User: How can a nanobody grip a largely helical surface where small hydrophobic and aromatic side chains lie among charged ones? The target is a TonB C-terminal domain-containing protein from an Archangium species.

Target sequence: MDRPGDVVLFQEGLMEKPRLLSGPIPRYTQEALQQRVEGTFIARCIITREGETEGCCVVKPLAQAEPAATRAQEEQRYQPAVWRHMDAVILSALYEQRYTPITWQGQPLDVDYTFTITLSRHRP

Starting nanobody: QVQLQESGGGLVQAGGSLRLSCAVSGIIFSPLVLYWYRQAPGKQRELVAIIAPSGRTVYADSAKGRFTISRDNTKNTVYLQMDNLKPEDTAVYYCNAYRDGAQYWGQGTQVTVSS

The two are predicted to dock like this:
């Protein structure tokens, strides 16, 4: 994914990790619970100097989290569209969230940041 | 009762345009994330576009540059403007509304693009 020239890659040790200030937390749909959707979603987004997210691209969707053999054994129950919809739910949530601006030497920057979001069925 | 009602589908020649509408009733509209999906015969349902409460949009690669999702919170309606239509866009188009784990589907509207 190409980035504007002013966007800086996040560098741990030089920059503090952003903290979530506001915005929705992705929640399972009922279909996602029934399909036993879980795993790790990874996306790269720009956190702007104003703390907004933009320019997200999905690096690892949830649909790749389940082993192929398990999906083949549950073929009549497996609905990959439900997994992909949860990917879309997470992505839309990222666009609605706001974060503490990332600073370098006291100056806020537009930063390319990797979001890792893990979903588990053990979350009541 | 929450209802999502799609409309605006039909038969159109390749290169033509259609505007789909999805009217939402029975739930507060403004905080919903709204989606268009489509499903062609024998294929899996696939994402077309997303519009978030903020108005931010996301498009599938197949839709970029040709389709535009929009919303009108005063009419509780989400739209899909489809331009430069191709036969491969032939499908039943569904809207979906999501908030905080709850979701609702419309019954779909048929779009058929002839060569």
């Amino acid at each position: 994914m190409d980035r504007p020239g002013d966007v800086v890659l996040f560098q741990e040790g030089l920059m503090e990790k952003p903290r979530l200030l506001s915005g929705p937390i992705p929640r399972y749909t009922q279909e996602a619970l029934q399909q036993r959707v879980e795993g790790t979603f990874i996306a790269r987004c720009i956190i702007t100097r104003e703390g907004e997210t933009e320019g997200c691209c999905v690096v690892k969707p949830l649909a790749q989290a389940e082993p192929a053999a398990t999906r083949a054994q549950e073929e009549q129950r497996y609905q990959p569209a439900v997994w992909r919809h949860m990917d879309a739910v997470i992505l839309s949530a990222l666009y609605e969230q706001r974060y503490t601006p990332i600073t370098w030497q006291g100056q806020p920057l537009d930063v390319d940041y990797t979001f890792t979001i893990t979903l588990s069925r053990h979350r009541p | 009762q929450v209802q999502l009602q799609e409309s605006g589908g039909g038969l159109v020649q390749a290169g033509g345009s259609l505007r789909l509408s999805c009217a939402v009733s029975g739930i507060i509209f403004s905080p919903l994330v709204l989606y268009w999906y489509r499903q062609a015969p024998g294929k899996q349902r696939e994402l077309v576009a997303i519009i978030a409460p903020s108005g931010r949009t996301v498009y599938a690669d197949s839709a970029k540059g040709r389709f535009t999702i929009s919303r009108d919170n005063t009419k509780n309606t989400v739209y899909l403007q489809m331009d430069n239509l191709k036969p491969e866009d032939t499908a039943v188009y569904y809207c979906n509304a999501y908030r905080d784990g709850a979701q609702y589907w419309g019954q779909g509207t048929q779009v058929t693009v002839s060569s």

Advisor: It has to cover the nonpolar patches while giving nearby polar groups suitable partners. The target presents H85, A88, V89 and Y95 on its helical face, with charges such as R27, E52 and E96 around them. Numbering is sequential along each chain, with no antibody scheme. All structures and binding effects here are predictions, not experimental measurements.

User: What does A52T do in the binder's CDR2?

Advisor: Predicted affinity is much lower. The alanine rests against the target's E96, and with threonine there is no reliable binding pose. A branched side chain may be too bulky for this spot. The starting design remains the running best.

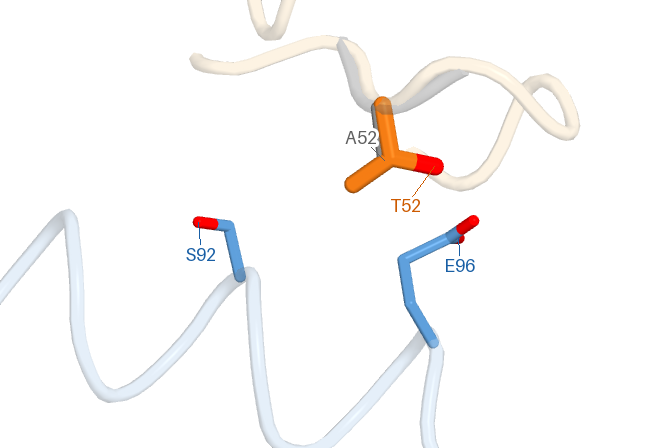
A52T overlaid on the earlier pose near target S92 and E96, with the old side chain gray, the new one orange and target residues blue. The close-ups each come from a single predicted structure, whose polar contacts are dashed; the discussion ignores those that don't recur across predictions.

User: And D100G, in CDR3?

Advisor: This variant has far lower predicted affinity and is dropped. The aspartate forms a salt bridge with target R27, while the glycine variant cannot be placed with confidence. Losing the charge could be responsible, as could a more flexible loop.

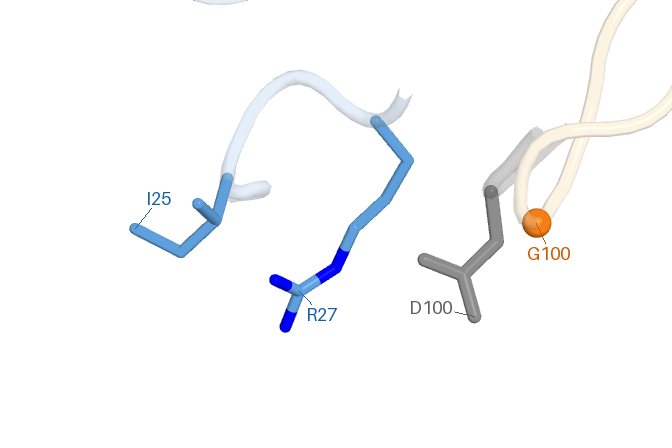
D100G overlaid on the earlier pose, with target I25 and R27.

User: How does Y35Q fare in CDR1?

Advisor: Predicted affinity falls sharply, so tyrosine stays. Its ring lies against target H85 and A88, and glutamine yields no dependable pose. A flexible polar chain is probably a poor substitute for that broad, flat surface.

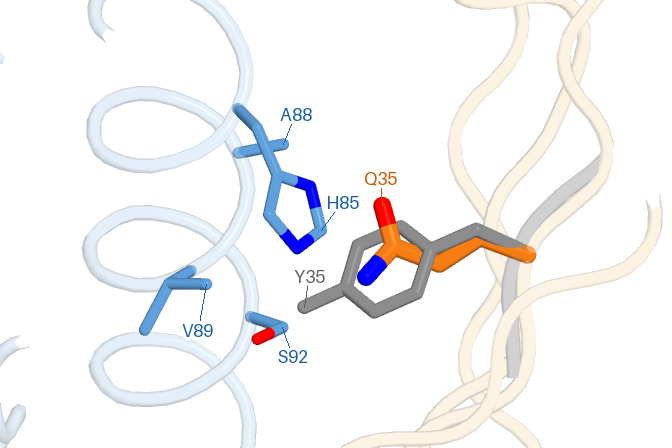
Y35Q overlaid on the earlier pose, with target H85, A88, V89 and S92.

User: What about T57K in CDR2?

Advisor: Predicted affinity is higher, and this variant becomes the running best. Neither threonine nor lysine makes a lasting contact with the target, so the contacts do not explain the gain.

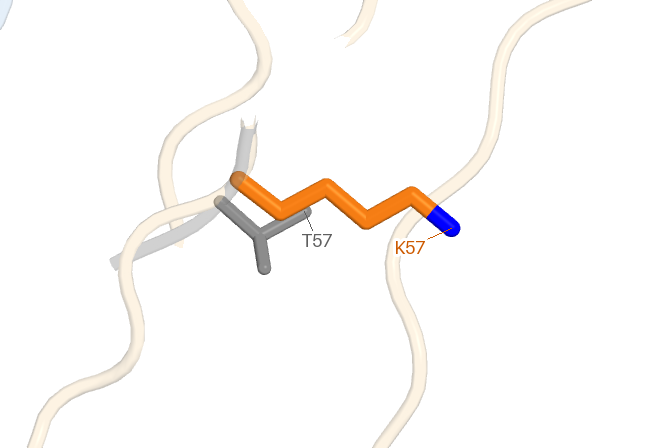
T57K, with no target residue close enough to be drawn.

User: What happens when A52G is added?

Advisor: It gives much higher predicted affinity and joins T57K in the running best. Alanine presses against target E96, whereas glycine only grazes it. Taken with the threonine result, this suggests that space is tight: removing the methyl group may let CDR2 settle more comfortably against the helix.

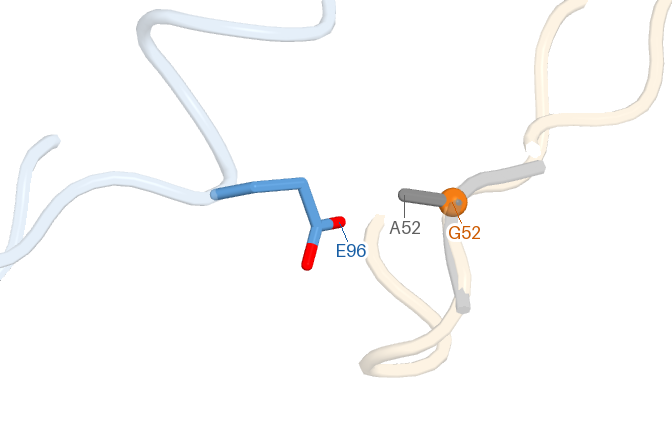
A52G beside target E96.

User: How about R56N, in the same loop?

Advisor: Predicted affinity is far lower, and the mutation is discarded. The arginine forms a salt bridge with target E52, hydrogen-bonds to the backbone of target T53 and Y95, and lies against Y95, though it is also near the like charge of target R98. Asparagine gives no trustworthy pose, perhaps because it is too short to reach across this surface.

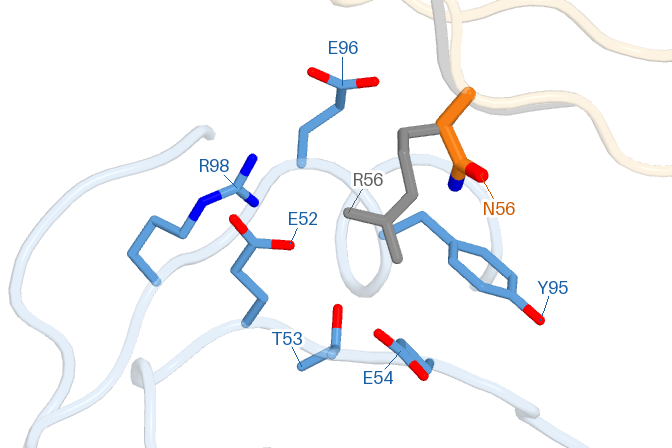
R56N overlaid on the earlier pose, with target E52, T53, Y95 and R98 among the residues shown.

User: What does V33T do in CDR1?

Advisor: The result is much lower predicted affinity, so valine is kept. It only brushes target S92, yet the similarly shaped threonine leaves the pose uncertain. So light a contact does not account for so large a loss.

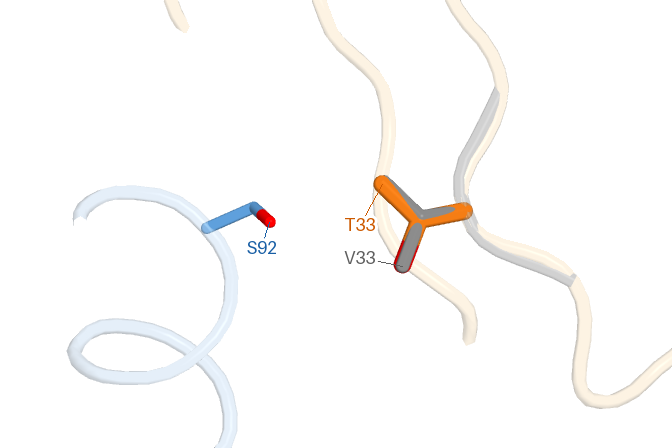
V33T overlaid on the earlier pose, beside target S92.

User: And Y35T?

Advisor: Predicted affinity is much lower, leaving the running best unchanged. In that design, the tyrosine covers target H85 and A88 and also hydrogen-bonds to S92. No convincing pose emerges with threonine. It keeps a hydroxyl but, like glutamine, lacks the ring, which points to the ring as the important part.

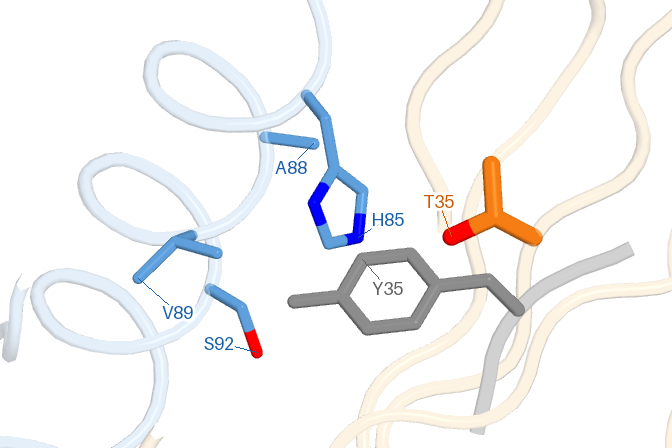
Y35T with target H85, A88, V89 and S92.

User: What about Y35F?

Advisor: Predicted affinity is higher, and F35 is carried forward with G52 and K57. Phenylalanine gives up the hydrogen bond to target S92, keeps the packing against H85 and A88, and adds V89. Elsewhere, binder R45 loses a backbone hydrogen bond to target R84, and binder R56 loses its salt bridge with target E52. A nonpolar ring seems to fit this patch well enough to outweigh those losses.

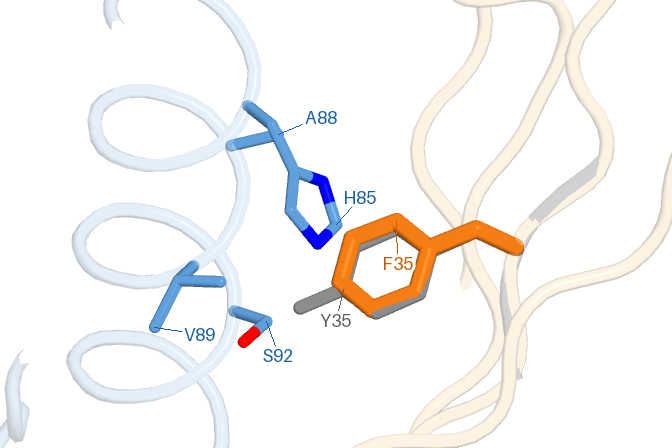
Y35F with target H85, A88, V89 and S92.

User: How does S54D turn out in CDR2?

Advisor: It has far lower predicted affinity and is set aside. The serine hydrogen-bonds to target E96 through both its backbone and its side chain, while the aspartate variant has no well-defined pose. The mutation probably replaces a hydrogen-bond donor with a charge that repels the glutamate.

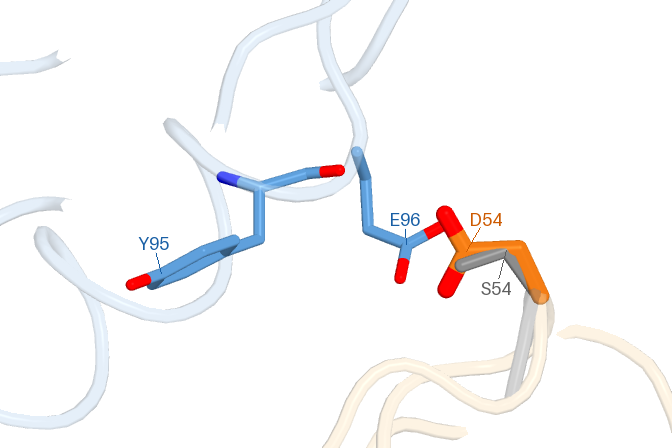
S54D overlaid on the earlier pose, with target Y95 and E96.

User: What is the effect of G52Y?

Advisor: Predicted affinity drops steeply, so glycine stays. It makes only glancing contact with target E96, and tyrosine gives no credible pose. Crowding is the likely cause, since glycine is favored over alanine here and both larger residues fare badly.

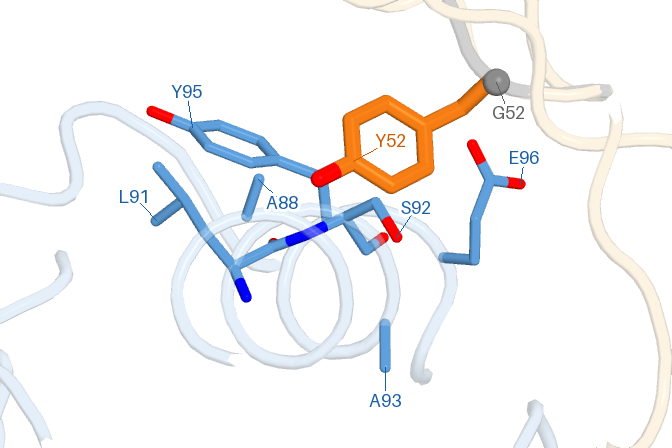
G52Y overlaid on the earlier pose, with target S92, Y95 and E96 among the residues shown.

User: And R56M?

Advisor: Predicted affinity is about the same, and the running best keeps arginine. Methionine loses the hydrogen bonds to the backbone of target T53 and Y95, but it still lies against Y95, adds contact with S92 and removes the like charge near target R98. These effects may cancel. Given the asparagine result, a long side chain that reaches Y95 appears to matter more than charge, at least with the salt bridge already gone.

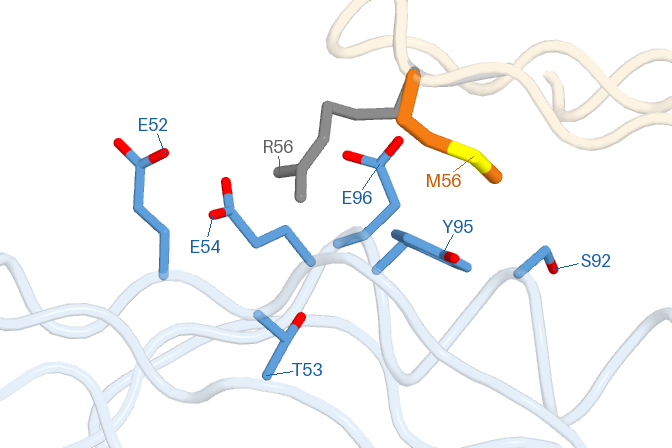
R56M with target E52, T53, S92 and Y95 among the residues shown.

User: What does Y98N do in the binder's CDR3?

Advisor: Much lower predicted affinity rules it out. The tyrosine hydrogen-bonds to the backbone of target R27 and rests on T29 and V89, whereas asparagine just skims T29, H85 and V89. Elsewhere, binder Q44 and N96 gain hydrogen bonds to target R84 and H85 respectively, and binder R56 regains its salt bridge, while binder R45 loses its packing on target A81. The added polar contacts apparently cannot replace the tyrosine.

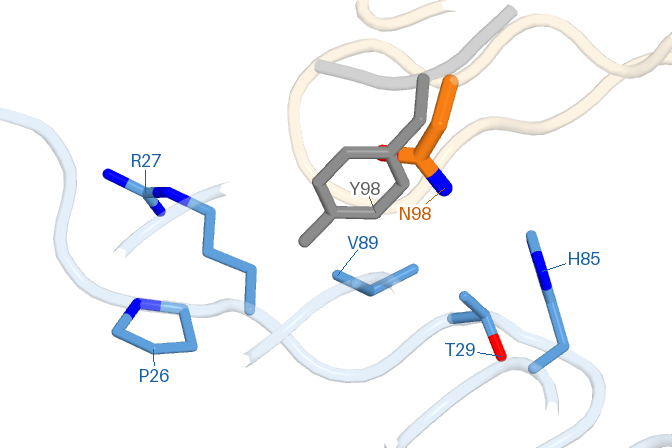
Y98N with target P26, R27, T29, H85 and V89.

User: How about P53R in CDR2?

Advisor: Predicted affinity is far lower, and proline is retained. It sits against target E96, and the arginine variant finds no reliable pose, even though it offers a complementary charge. Proline's compact ring, or the way it constrains the loop, may be what counts.

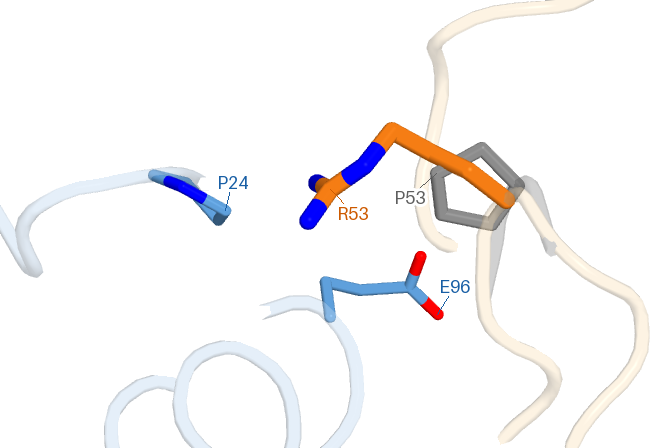
P53R overlaid on the earlier pose, with target P24 and E96.

User: What happens with Y98Q?

Advisor: This variant also has much lower predicted affinity and is not kept. Where tyrosine bonds to the backbone of target R27 and covers T29 and V89, glutamine gives no pose that can be trusted. It is longer than asparagine, but presumably neither amide supplies the ring's packing surface.

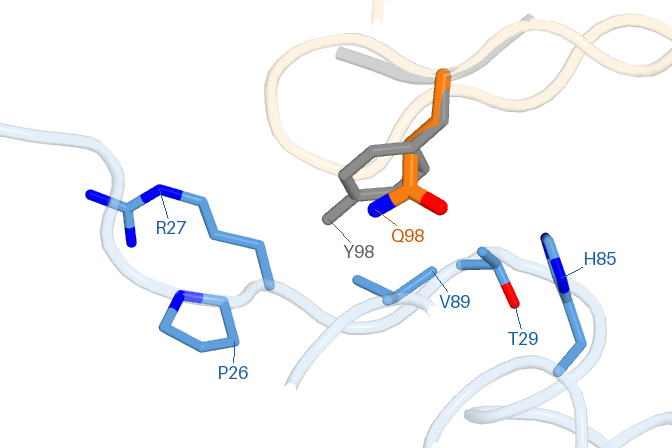
Y98Q overlaid on the earlier pose, with target P26, R27, T29, H85 and V89.

User: And Y98F?

Advisor: Predicted affinity is lower, though by less than with either amide, so tyrosine stays. Phenylalanine still rests on target T29 and V89 but loses the hydrogen bond to the R27 backbone. Binder Q44 and R45 gain contacts with target R84, while binder S54 loses its backbone hydrogen bond to target E96. The ring seems to do much of the work, and here, unlike at binder position 35, the hydroxyl appears to help.

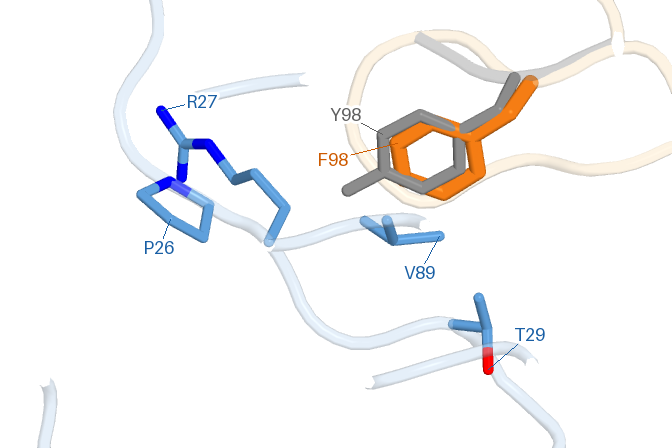
Y98F with target P26, R27, T29 and V89.

User: What about F35I in CDR1?

Advisor: Predicted affinity is much lower, and phenylalanine remains. It spans target H85, A88 and V89, while isoleucine leaves the pose unresolved. Hydrophobicity alone seems insufficient, as only the aromatic residues do well at this position.

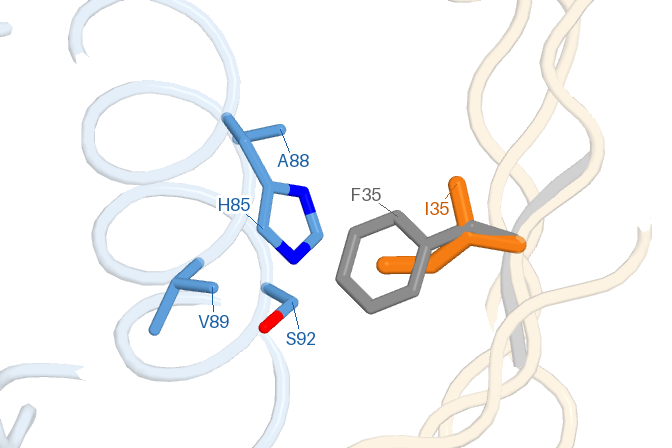
F35I overlaid on the earlier pose, with target H85, A88, V89 and S92.

User: Which design is best overall?

Advisor: It carries Y35F+A52G+T57K, with a confidently modelled interface and much higher predicted affinity than the start.

Final nanobody: QVQLQESGGGLVQAGGSLRLSCAVSGIIFSPLVLFWYRQAPGKQRELVAIIGPSGRKVYADSAKGRFTISRDNTKNTVYLQMDNLKPEDTAVYYCNAYRDGAQYWGQGTQVTVSS

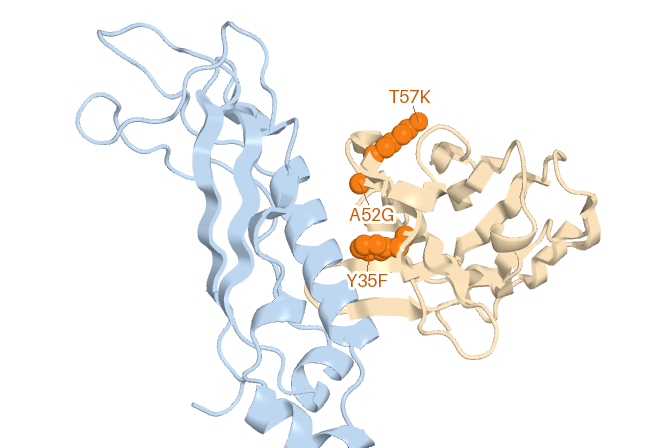
The whole final complex, with the target pale blue, the binder pale orange and the side chains that differ from the start as orange spheres.

User: So what does this target want from a binder?

Advisor: The predictions favor two aromatic anchors on the binder: phenylalanine at 35, over target H85, A88 and V89, and tyrosine at 98, covering target T29 and V89 and bonding to the R27 backbone. Near target E96, they favor a compact CDR2 with G52, P53 and the hydrogen-bonding S54. Binder position 56 suits a long side chain, arginine or methionine, against target Y95. Binder Y37, R45, I50, V58 and Q103 complete the modelled interface, but none is varied here.

Binder K57 and V33 are favored for reasons the contacts leave open. D100 is preferred to glycine, although its salt bridge is not among the final contacts. The changes to avoid in the binder are nonaromatic residues at 35 or 98, bulk at 52, arginine at 53, a negative charge at 54 and a short polar side chain at 56.